Researcher: The target is a SEFIR domain-containing protein from Hexacorallia: MADKTTLLLFTKDQEENAEKLRTVLESEGEVFVLDLADIAIRGLSLKDEIRTGCDCTVLICSSEATRLINEEESYVFVTKGGQEVNFDGKVISNVLKEDDGKLRRKIIPVSFVELPSVLHGAGTRRKDRQSAISFEINQGEVTEVMLEGDILQSLIDAIKTVYK

The starting binder is a nanobody: QVQLVESGGGMVQPGGSLRLSCAASGFTIRDFLMSWVRRAPGKGPEWVSYIRGRGGRTDYADSVKGRFTISRDNAKNTLYLQMNSLKPEDTALYYCARLLRNRPRDDIDIWGQGTQVTVSS

Backbone model:
């Protein structure tokens, strides 16, 4: 099996959910993960990593992430580990607009909250399509049942399908 | 300045043991996937083992599984390879490596200078 790397994108409000998801992906899946802190520490380009550097991107959708992408706005925050990172909504929006959906096929939206609308590329209209993969959320906190259930396996399977 | 320095190599009889160390400076090893790679005389590099930056998950090439153990001490910023039940075919220059995208078998960013391990009677 070829070694593959998944990029995990999230805003500060989803950091605890992202940490739990990364732990399970790394322990139960054969998934190697980078996040925005990893990109910053390694001096990588977010644009390049979404496009080609990583094999797949898991985007944790929230009202904040959706707004930043649709409005093409940057949000700088400090992680629990003390690393300053930038959730760059313009870069993400531009990548989502590229290449007639080839790049979108590599991006798996995951939601721990009910989204008020379907995730959109900035400046474009699309027919609403909700991701088939959702976690049940109580006030933004992932329950242990969701992390250990069939929904997690469906996410792992979706990631591995993108690798092909 | 980013640097990896290996030590602990030497000459040992078959069946013997050695412990290699890799001191890292200029970066924090916990943040990266780290690996050991070896190069036998006249051969290309062969991946030996990795340890994941977070969580500490490890894996090994089939040829060393059960005999070698990778570990790290994050407080000392040092990577280790414990090698037991050594065989003549383990003779090689061993070096530690930092991985750019957490891909254990390629995408090496930085290599150390290596430490020689020689297994002979």
């Amino acid at each position: 099996m070829a070694d593959k790397t998944t990029l995990l994108l999230f805003t500060k409000d989803q950091e605890e959910n992202a940490e739990k998801l990364r732990t399970v992906l790394e322990s139960e899946g054969e998934v190697f993960v980078l996040d925005l802190a990893d990109i910053a520490i390694r001096g990588l380009s977010l644009k390049d990593e979404i496009r080609t550097g990583c094999d797949c991107t898991v985007l944790i959708c929230s009202s904040e992430a959706t707004r930043l992408i649709n409005e093409e706005e940057s949000y700088v925050f400090v992680t629990k580990g003390g690393q300053e990172v930038n959730f760059d909504g313009k870069v993400i929006s531009n990548v989502l607009k590229e290449d007639d959906g080839k790049l979108r096929r590599k991006i798996i939206p995951v939601s721990f909250v009910e989204l008020p609308s379907v995730l959109h590329g900035a400046g474009t209209r699309r027919k609403d399509r909700q991701s088939a993969i959702s976690f049940e959320i109580n006030q933004g906190e992932v329950t242990e049942v969701m992390l250990e259930g069939d929904i997690l396996q469906s996410l792992i399977d979706a990631i591995k399908t993108v690798y092909k | 300045q980013v640097q990896l320095v290996e030590s602990g190599g030497g000459m040992v009889q078959p069946g013997g043991s050695l412990r290699l160390s890799c001191a890292a400076s200029g970066f924090t090893i916990r943040d990266f996937l780290m690996s050991w790679v070896r190069r036998a005389p006249g051969k290309g590099p062969e991946w030996v083992s990795y340890i994941r930056g977070r969580g500490g998950r490890t894996d090994y090439a089939d040829s060393v599984k059960g005999r070698f153990t990778i570990s790290r001490d994050n407080a000392k910023n040092t990577l280790y390879l414990q090698m037991n039940s050594l065989k003549p075919e383990d003779t090689a220059l061993y070096y530690c490596a930092r991985l750019l995208r957490n891909r254990p078998r390629d995408d090496i960013d930085i290599w150390g200078q290596g430490t020689q391990v020689t297994v002979s009677s």

How does it sit on the target?

Modeller: All structures and outcomes here are computed predictions, plausible but untested by experiment. Numbering runs sequentially along each chain, without an antibody scheme.

The binder's CDR3 lies across the target's strand at F32 to L34, and its R101, R103 and R105 form salt bridges with target E49, D55 and D3, respectively. Binder L33, Y50, R52, N102 and P104 gather around the ring of target F32. CDR1 rests on the target's helical I41 and R42, while CDR2 reaches the helix bearing target R22 and E26.

Researcher: What does P104R in CDR3 do?

Modeller: It underperforms the start in silico by a wide margin. The proline rests against target D3 and F32, and the arginine variant has no reliable placement. Proline is compact and restricts the backbone, so the swap may cost both fit and loop shape.

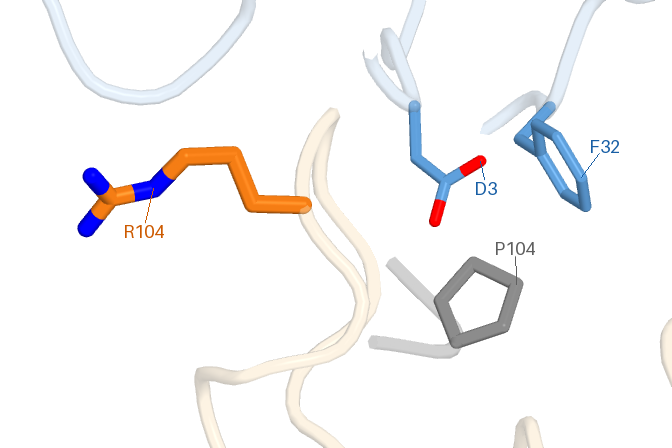
P104R laid onto the earlier design's pose, with the old side chain in gray, the new one in orange and target D3 and F32 in blue. Only one of the repeated predictions is pictured each time, with dashes for its possible hydrogen bonds; the discussion ignores those that don't recur across predictions.

Researcher: And Y50M, in CDR2?

Modeller: That variant underperforms the start in silico. The tyrosine lies against target F32, whereas the arrangement with methionine is uncertain. A flexible side chain may be a poor substitute for tyrosine beside that ring.

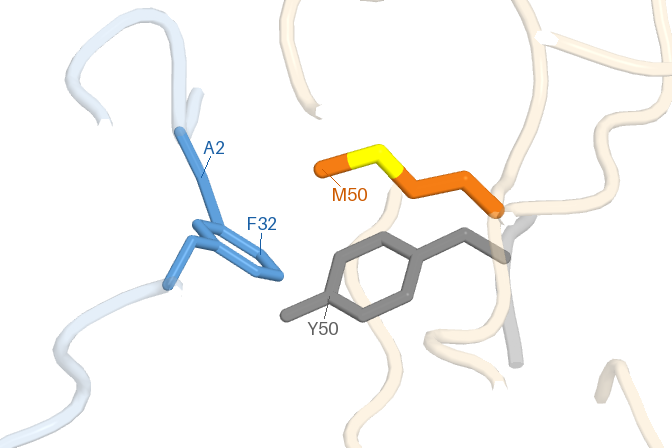
Y50M beside target A2 and F32.

Researcher: How does R57K fare in the same loop?

Modeller: In silico, it greatly underperforms the start. The arginine hydrogen-bonds to the backbone of target E26, and no dependable pose emerges with lysine. Both are positive, which suggests that arginine's reach or its broad hydrogen-bonding tip matters beyond charge.

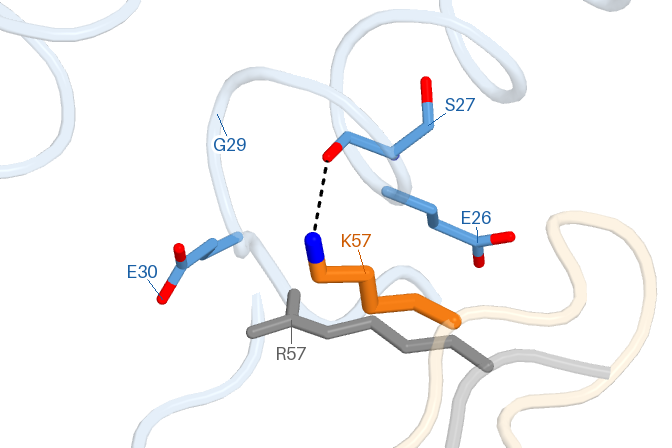
R57K with target E26, S27, G29 and E30.

Researcher: What about D31L in CDR1?

Modeller: It underperforms the start in silico. The aspartate leans on target I41, and its backbone hydrogen-bonds to target R42. Leucine could in principle preserve both contacts, but its placement is unresolved. One possibility is that a negative charge is useful near the positive R42.

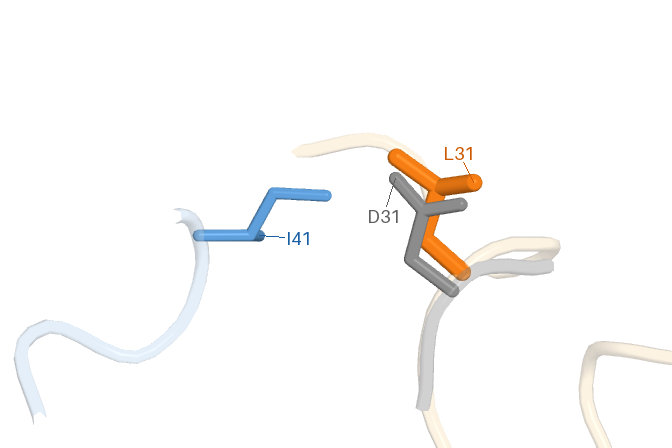
D31L next to target I41.

Researcher: Back in CDR2, what happens with Y50F?

Modeller: This also underperforms the start in silico. Phenylalanine retains the ring that meets target F32, yet the variant cannot be placed with confidence. Since methionine and phenylalanine both lack tyrosine's hydroxyl, that group may contribute, although the contacts show no hydrogen bond to the target that would explain it.

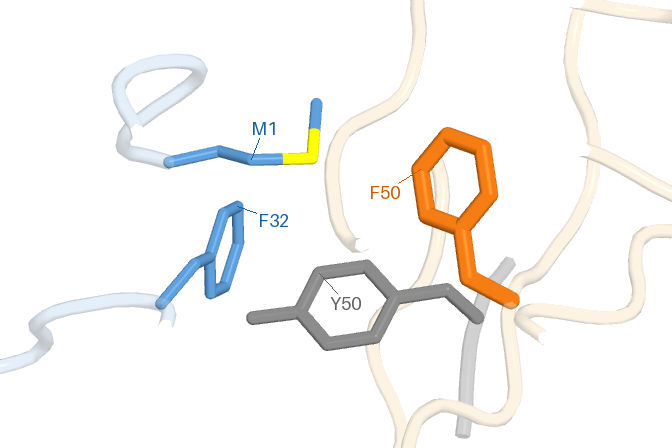
Y50F with target M1 and F32.

Researcher: What comes of N102Q in CDR3?

Modeller: The variant heavily underperforms the start in silico. The asparagine touches target F32 and hydrogen-bonds to both the backbone of target V33 and target R42, linking a strand and a helix. Glutamine's contacts are uncertain, but its extra carbon may push the same amide out of register with those partners.

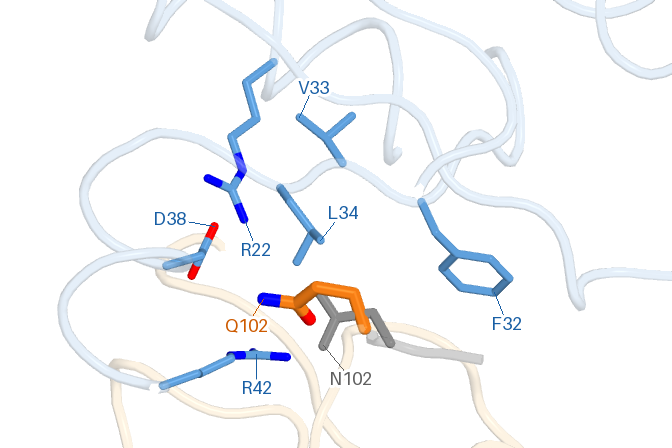
N102Q among target F32, V33, L34 and R42.

Researcher: And R105L, further along CDR3?

Modeller: Against the start, it underperforms in silico. The arginine holds target D3 through a salt bridge and a backbone hydrogen bond. There is no trustworthy pose for leucine, which cannot form the charge pair, and that loss is the likely cost.

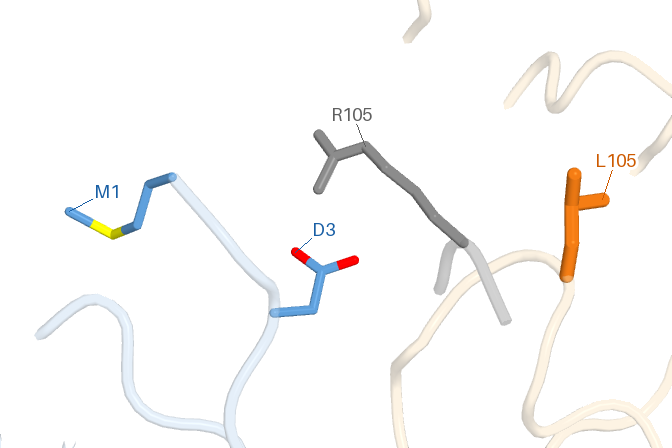
R105L overlaid on the earlier design's pose, with target M1 and D3.

Researcher: How does R101I in that loop compare?

Modeller: It underperforms the start severely in silico. The arginine lies along target L34 and G53, pairs with target E49 and makes a backbone hydrogen bond to target T5. The isoleucine variant's position is unclear. A short, branched hydrocarbon probably cannot replace a side chain that supplies both packing and a distant charge.

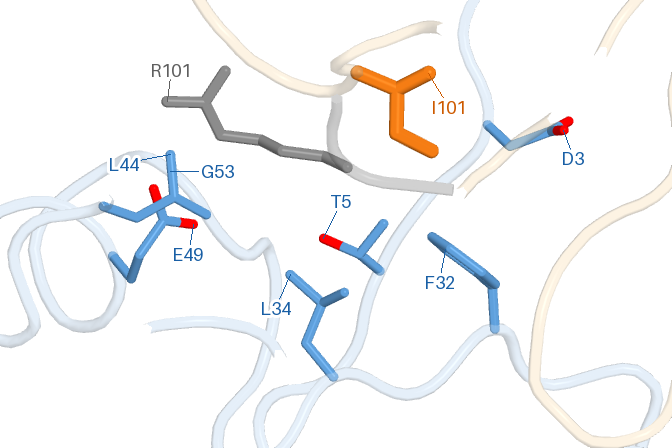
R101I amid target T5, L34, E49 and G53.

Researcher: What does N102F do in CDR3?

Modeller: In silico it underperforms the start by a long way, and the model finds no firm pose for it. Phenylalanine is bulky, and its side chain cannot reproduce asparagine's hydrogen bonds to target V33 and R42. Together with N102Q, this suggests that the position needs both polarity and a short reach.

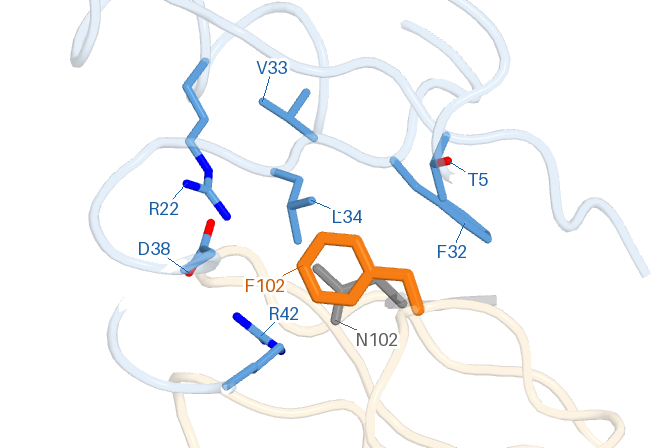
N102F surrounded by target F32, V33, L34 and R42.

Researcher: And its neighbour, with R103V?

Modeller: That swap sharply underperforms the start in silico. The arginine rests on target D3, hydrogen-bonds to the backbone of target G53 and forms a salt bridge with target D55. Valine's placement is unsettled, but it is short and nonpolar, presumably a poor match for these acidic loops.

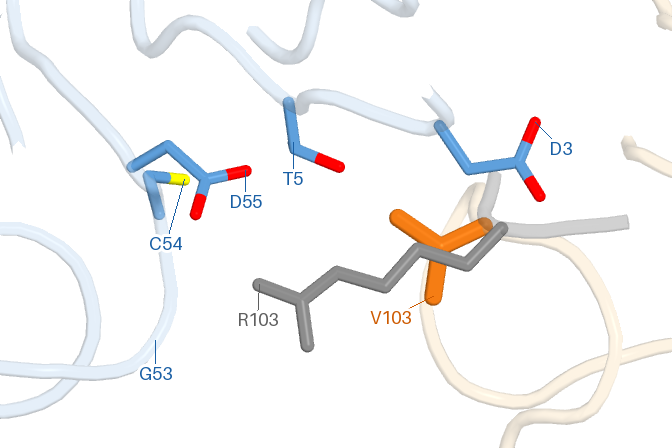
R103V near target D3, G53 and D55.

Researcher: What about G55N in CDR2?

Modeller: It outperforms the start in silico by a wide margin and becomes the running best. The glycine has no consistent contact with the target, and the asparagine only grazes target E26 and S27. Elsewhere, binder R52 trades its packing against target E26 for a hydrogen bond to that residue's backbone, and binder N102 gains packing against target L34. The benefit may therefore be indirect, through how the loops settle.

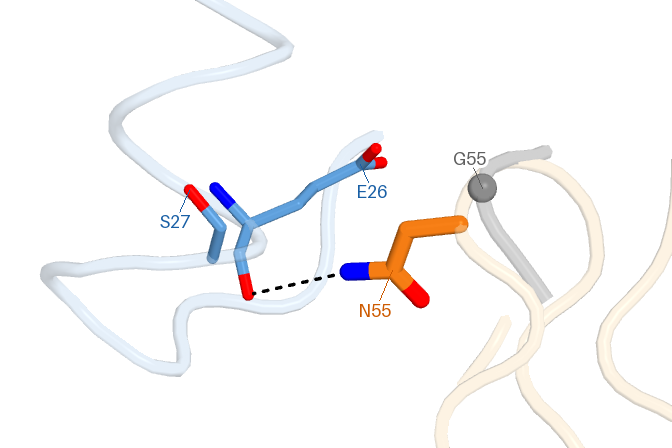
G55N beside target E26 and S27.

Researcher: With G55N carried forward, how does P104K in CDR3 fare?

Modeller: It greatly underperforms the running best in silico. The proline still sits against target D3 and F32, while the lysine variant lacks a credible pose. As with arginine, offering a positive charge near D3 apparently does not make up for losing proline.

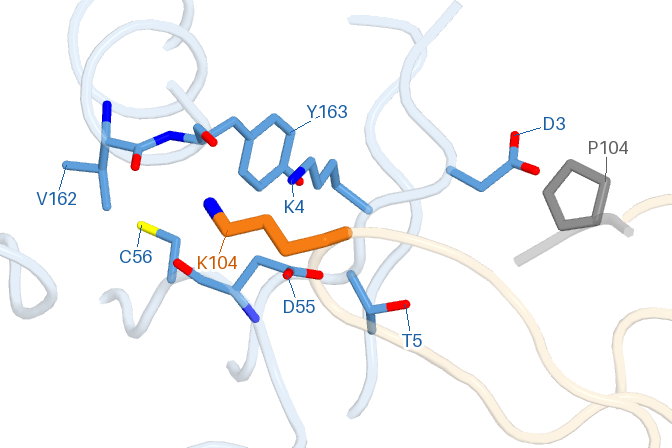
P104K laid onto the earlier design's pose, with target residues including D3, K4, T5 and D55.

Researcher: What does R54Y do in CDR2?

Modeller: In silico, the variant underperforms the running best by a large margin. Binder R54 presses against target R22 despite their like charges. Tyrosine would remove that repulsion, but it yields no reliable arrangement. Target D35, which pairs with this arginine in the starting design, is nearby, so the wider patch may still suit a positive residue.

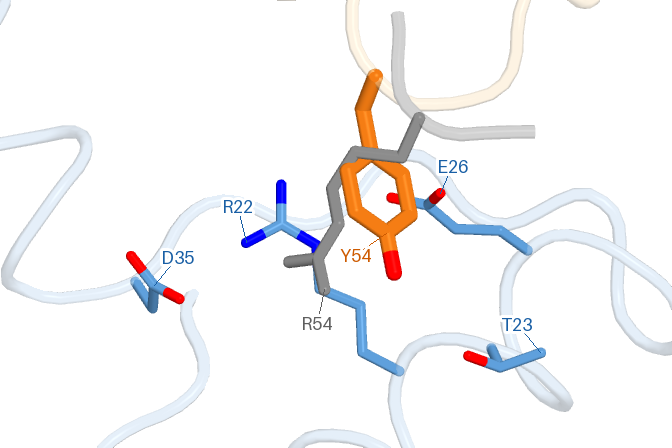
R54Y with target R22, T23, E26 and D35.

Researcher: And R101S in CDR3?

Modeller: It heavily underperforms the running best in silico. Here the arginine packs against target T5, L34 and G53, hydrogen-bonds with T5 and G53, and keeps its salt bridge to target E49. Serine's contacts cannot be assigned. With both a small polar residue and isoleucine faring badly, length and charge are the likely requirements.

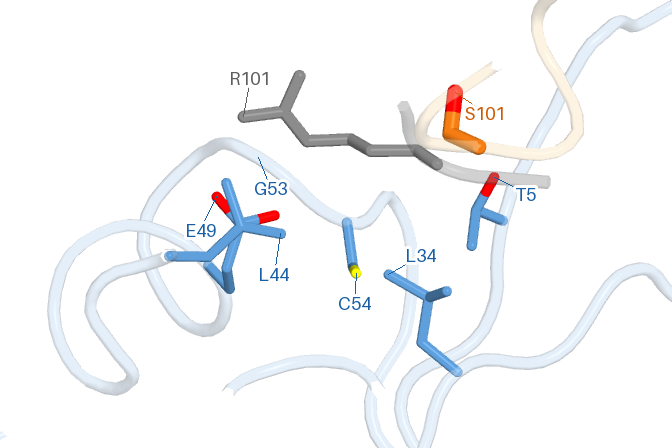
R101S overlaid on the earlier design's pose, among target T5, L34, E49 and G53.

Researcher: How does P104A in the same loop turn out?

Modeller: Alanine underperforms the running best severely in silico. Whether it keeps proline's contacts with target D3 and F32 is unknown, because the pose is uncertain. Alanine is small and neutral, so bulk or charge alone cannot explain all three swaps here. The common loss is proline's ring, with its packing surface and backbone restraint.

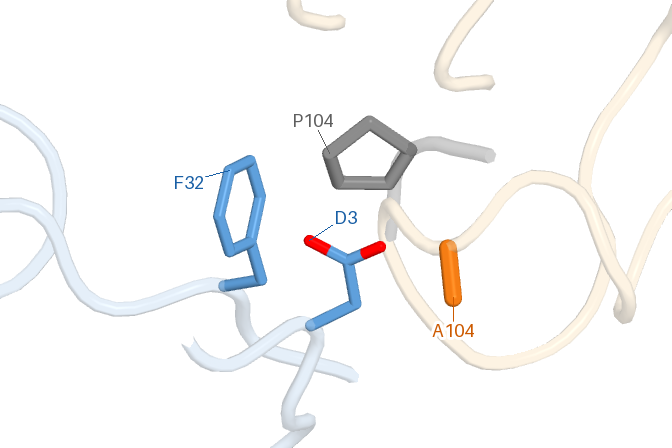
P104A placed on the earlier design's pose, beside target D3 and F32.

Researcher: What does the CDR3 swap R105L do now that G55N is present?

Modeller: This time it underperforms the running best in silico by a wide margin. The arginine still forms its salt bridge with target D3, and the leucine variant again has no dependable placement. Both comparisons point to that charge pair, though the contacts do not explain why the cost is larger here.

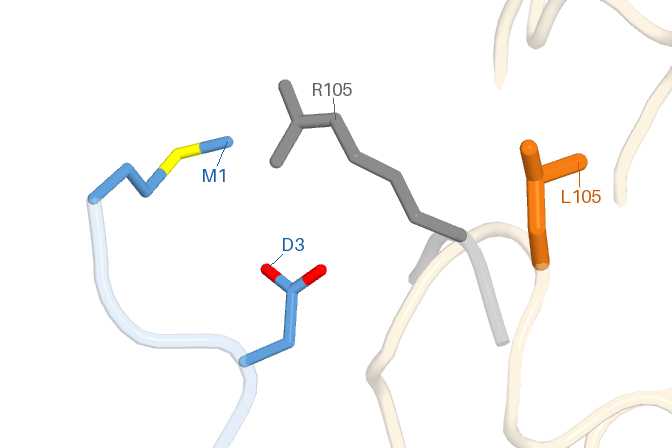
R105L laid onto the pose of the earlier G55N design, with target M1 and D3.

Researcher: And R54L in CDR2?

Modeller: It underperforms the running best in silico. Where arginine packs against target R22, leucine only brushes it. The like-charge pairing is gone, but so is most of the contact, along with any attraction to nearby acidic residues. Given the tyrosine result too, arginine seems to contribute more than its repulsion costs.

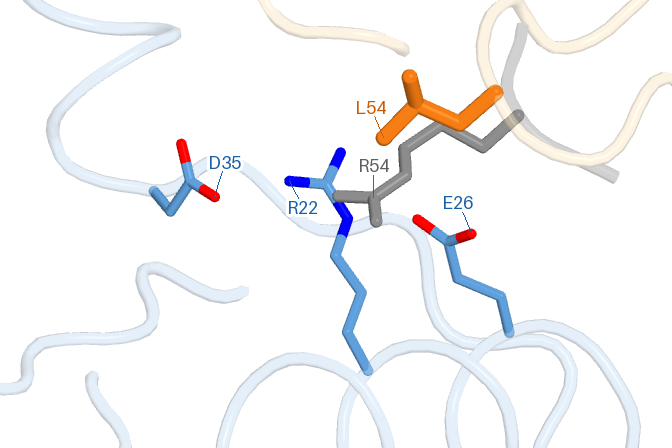
R54L near target R22, E26 and D35.

Researcher: What happens with L99S in CDR3?

Modeller: In silico it far outperforms the running best, and the swap is kept. Leucine and serine both make only glancing contact with target R42. The gains appear elsewhere, as binder D31 packs against target I41, binder R52 against target E26 and binder L100 against target R42. A smaller residue near the base of CDR3 may let the surrounding loops seat more closely.

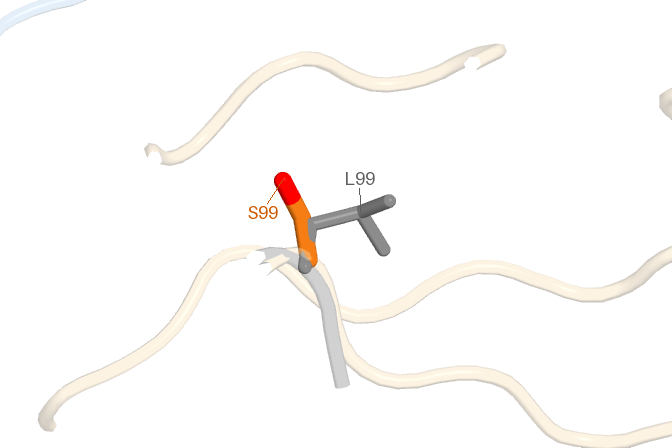
L99S, with no target residue close enough to be drawn.

Researcher: Which design ranks highest overall?

Modeller: The one carrying G55N and L99S, which greatly outperforms the start in silico and has a confidently predicted interface. Its sequence is: QVQLVESGGGMVQPGGSLRLSCAASGFTIRDFLMSWVRRAPGKGPEWVSYIRGRNGRTDYADSVKGRFTISRDNAKNTLYLQMNSLKPEDTALYYCARSLRNRPRDDIDIWGQGTQVTVSS

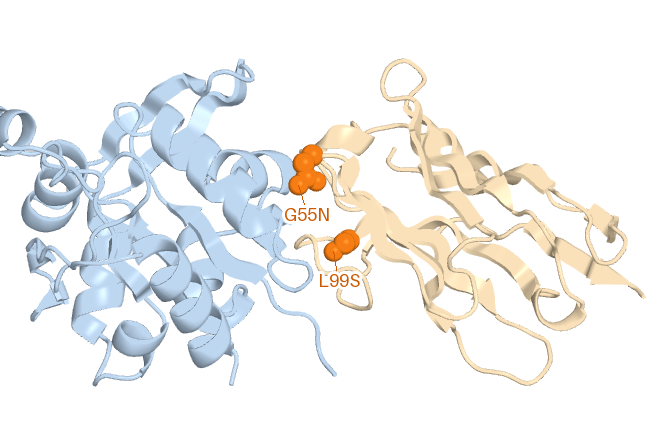
The whole final complex, with the target in pale blue, the binder in pale orange and the changed side chains, N55 and S99, as orange spheres.

Researcher: So what does this target want from a binder?

Modeller: The predictions favor a CDR3 with long, positive side chains at 101, 103 and 105, paired with target E49, D55 and D3. Between them, they favor a short amide at 102, bridging target V33 and R42, and proline at 104 against target F32. Binder L33, Y50 and R52 complete the packing around that ring, with tyrosine preferred at 50 over phenylalanine or methionine.

On the target's helices, binder D31, F32 and L100 cover target I41 and R42. Arginine is preferred at binder 57 and also at 54, where it pairs with target D35 and D38 in the final model. Asparagine at binder 55 and serine at 99 are favored despite scarcely meeting the target, probably because they help other residues settle.

The predictions argue against exchanging the charged contact residues for hydrophobic ones, enlarging binder N102 or replacing binder P104. They also caution against assuming that a conservative swap is harmless, or removing a like-charge contact without considering the acidic residues around it.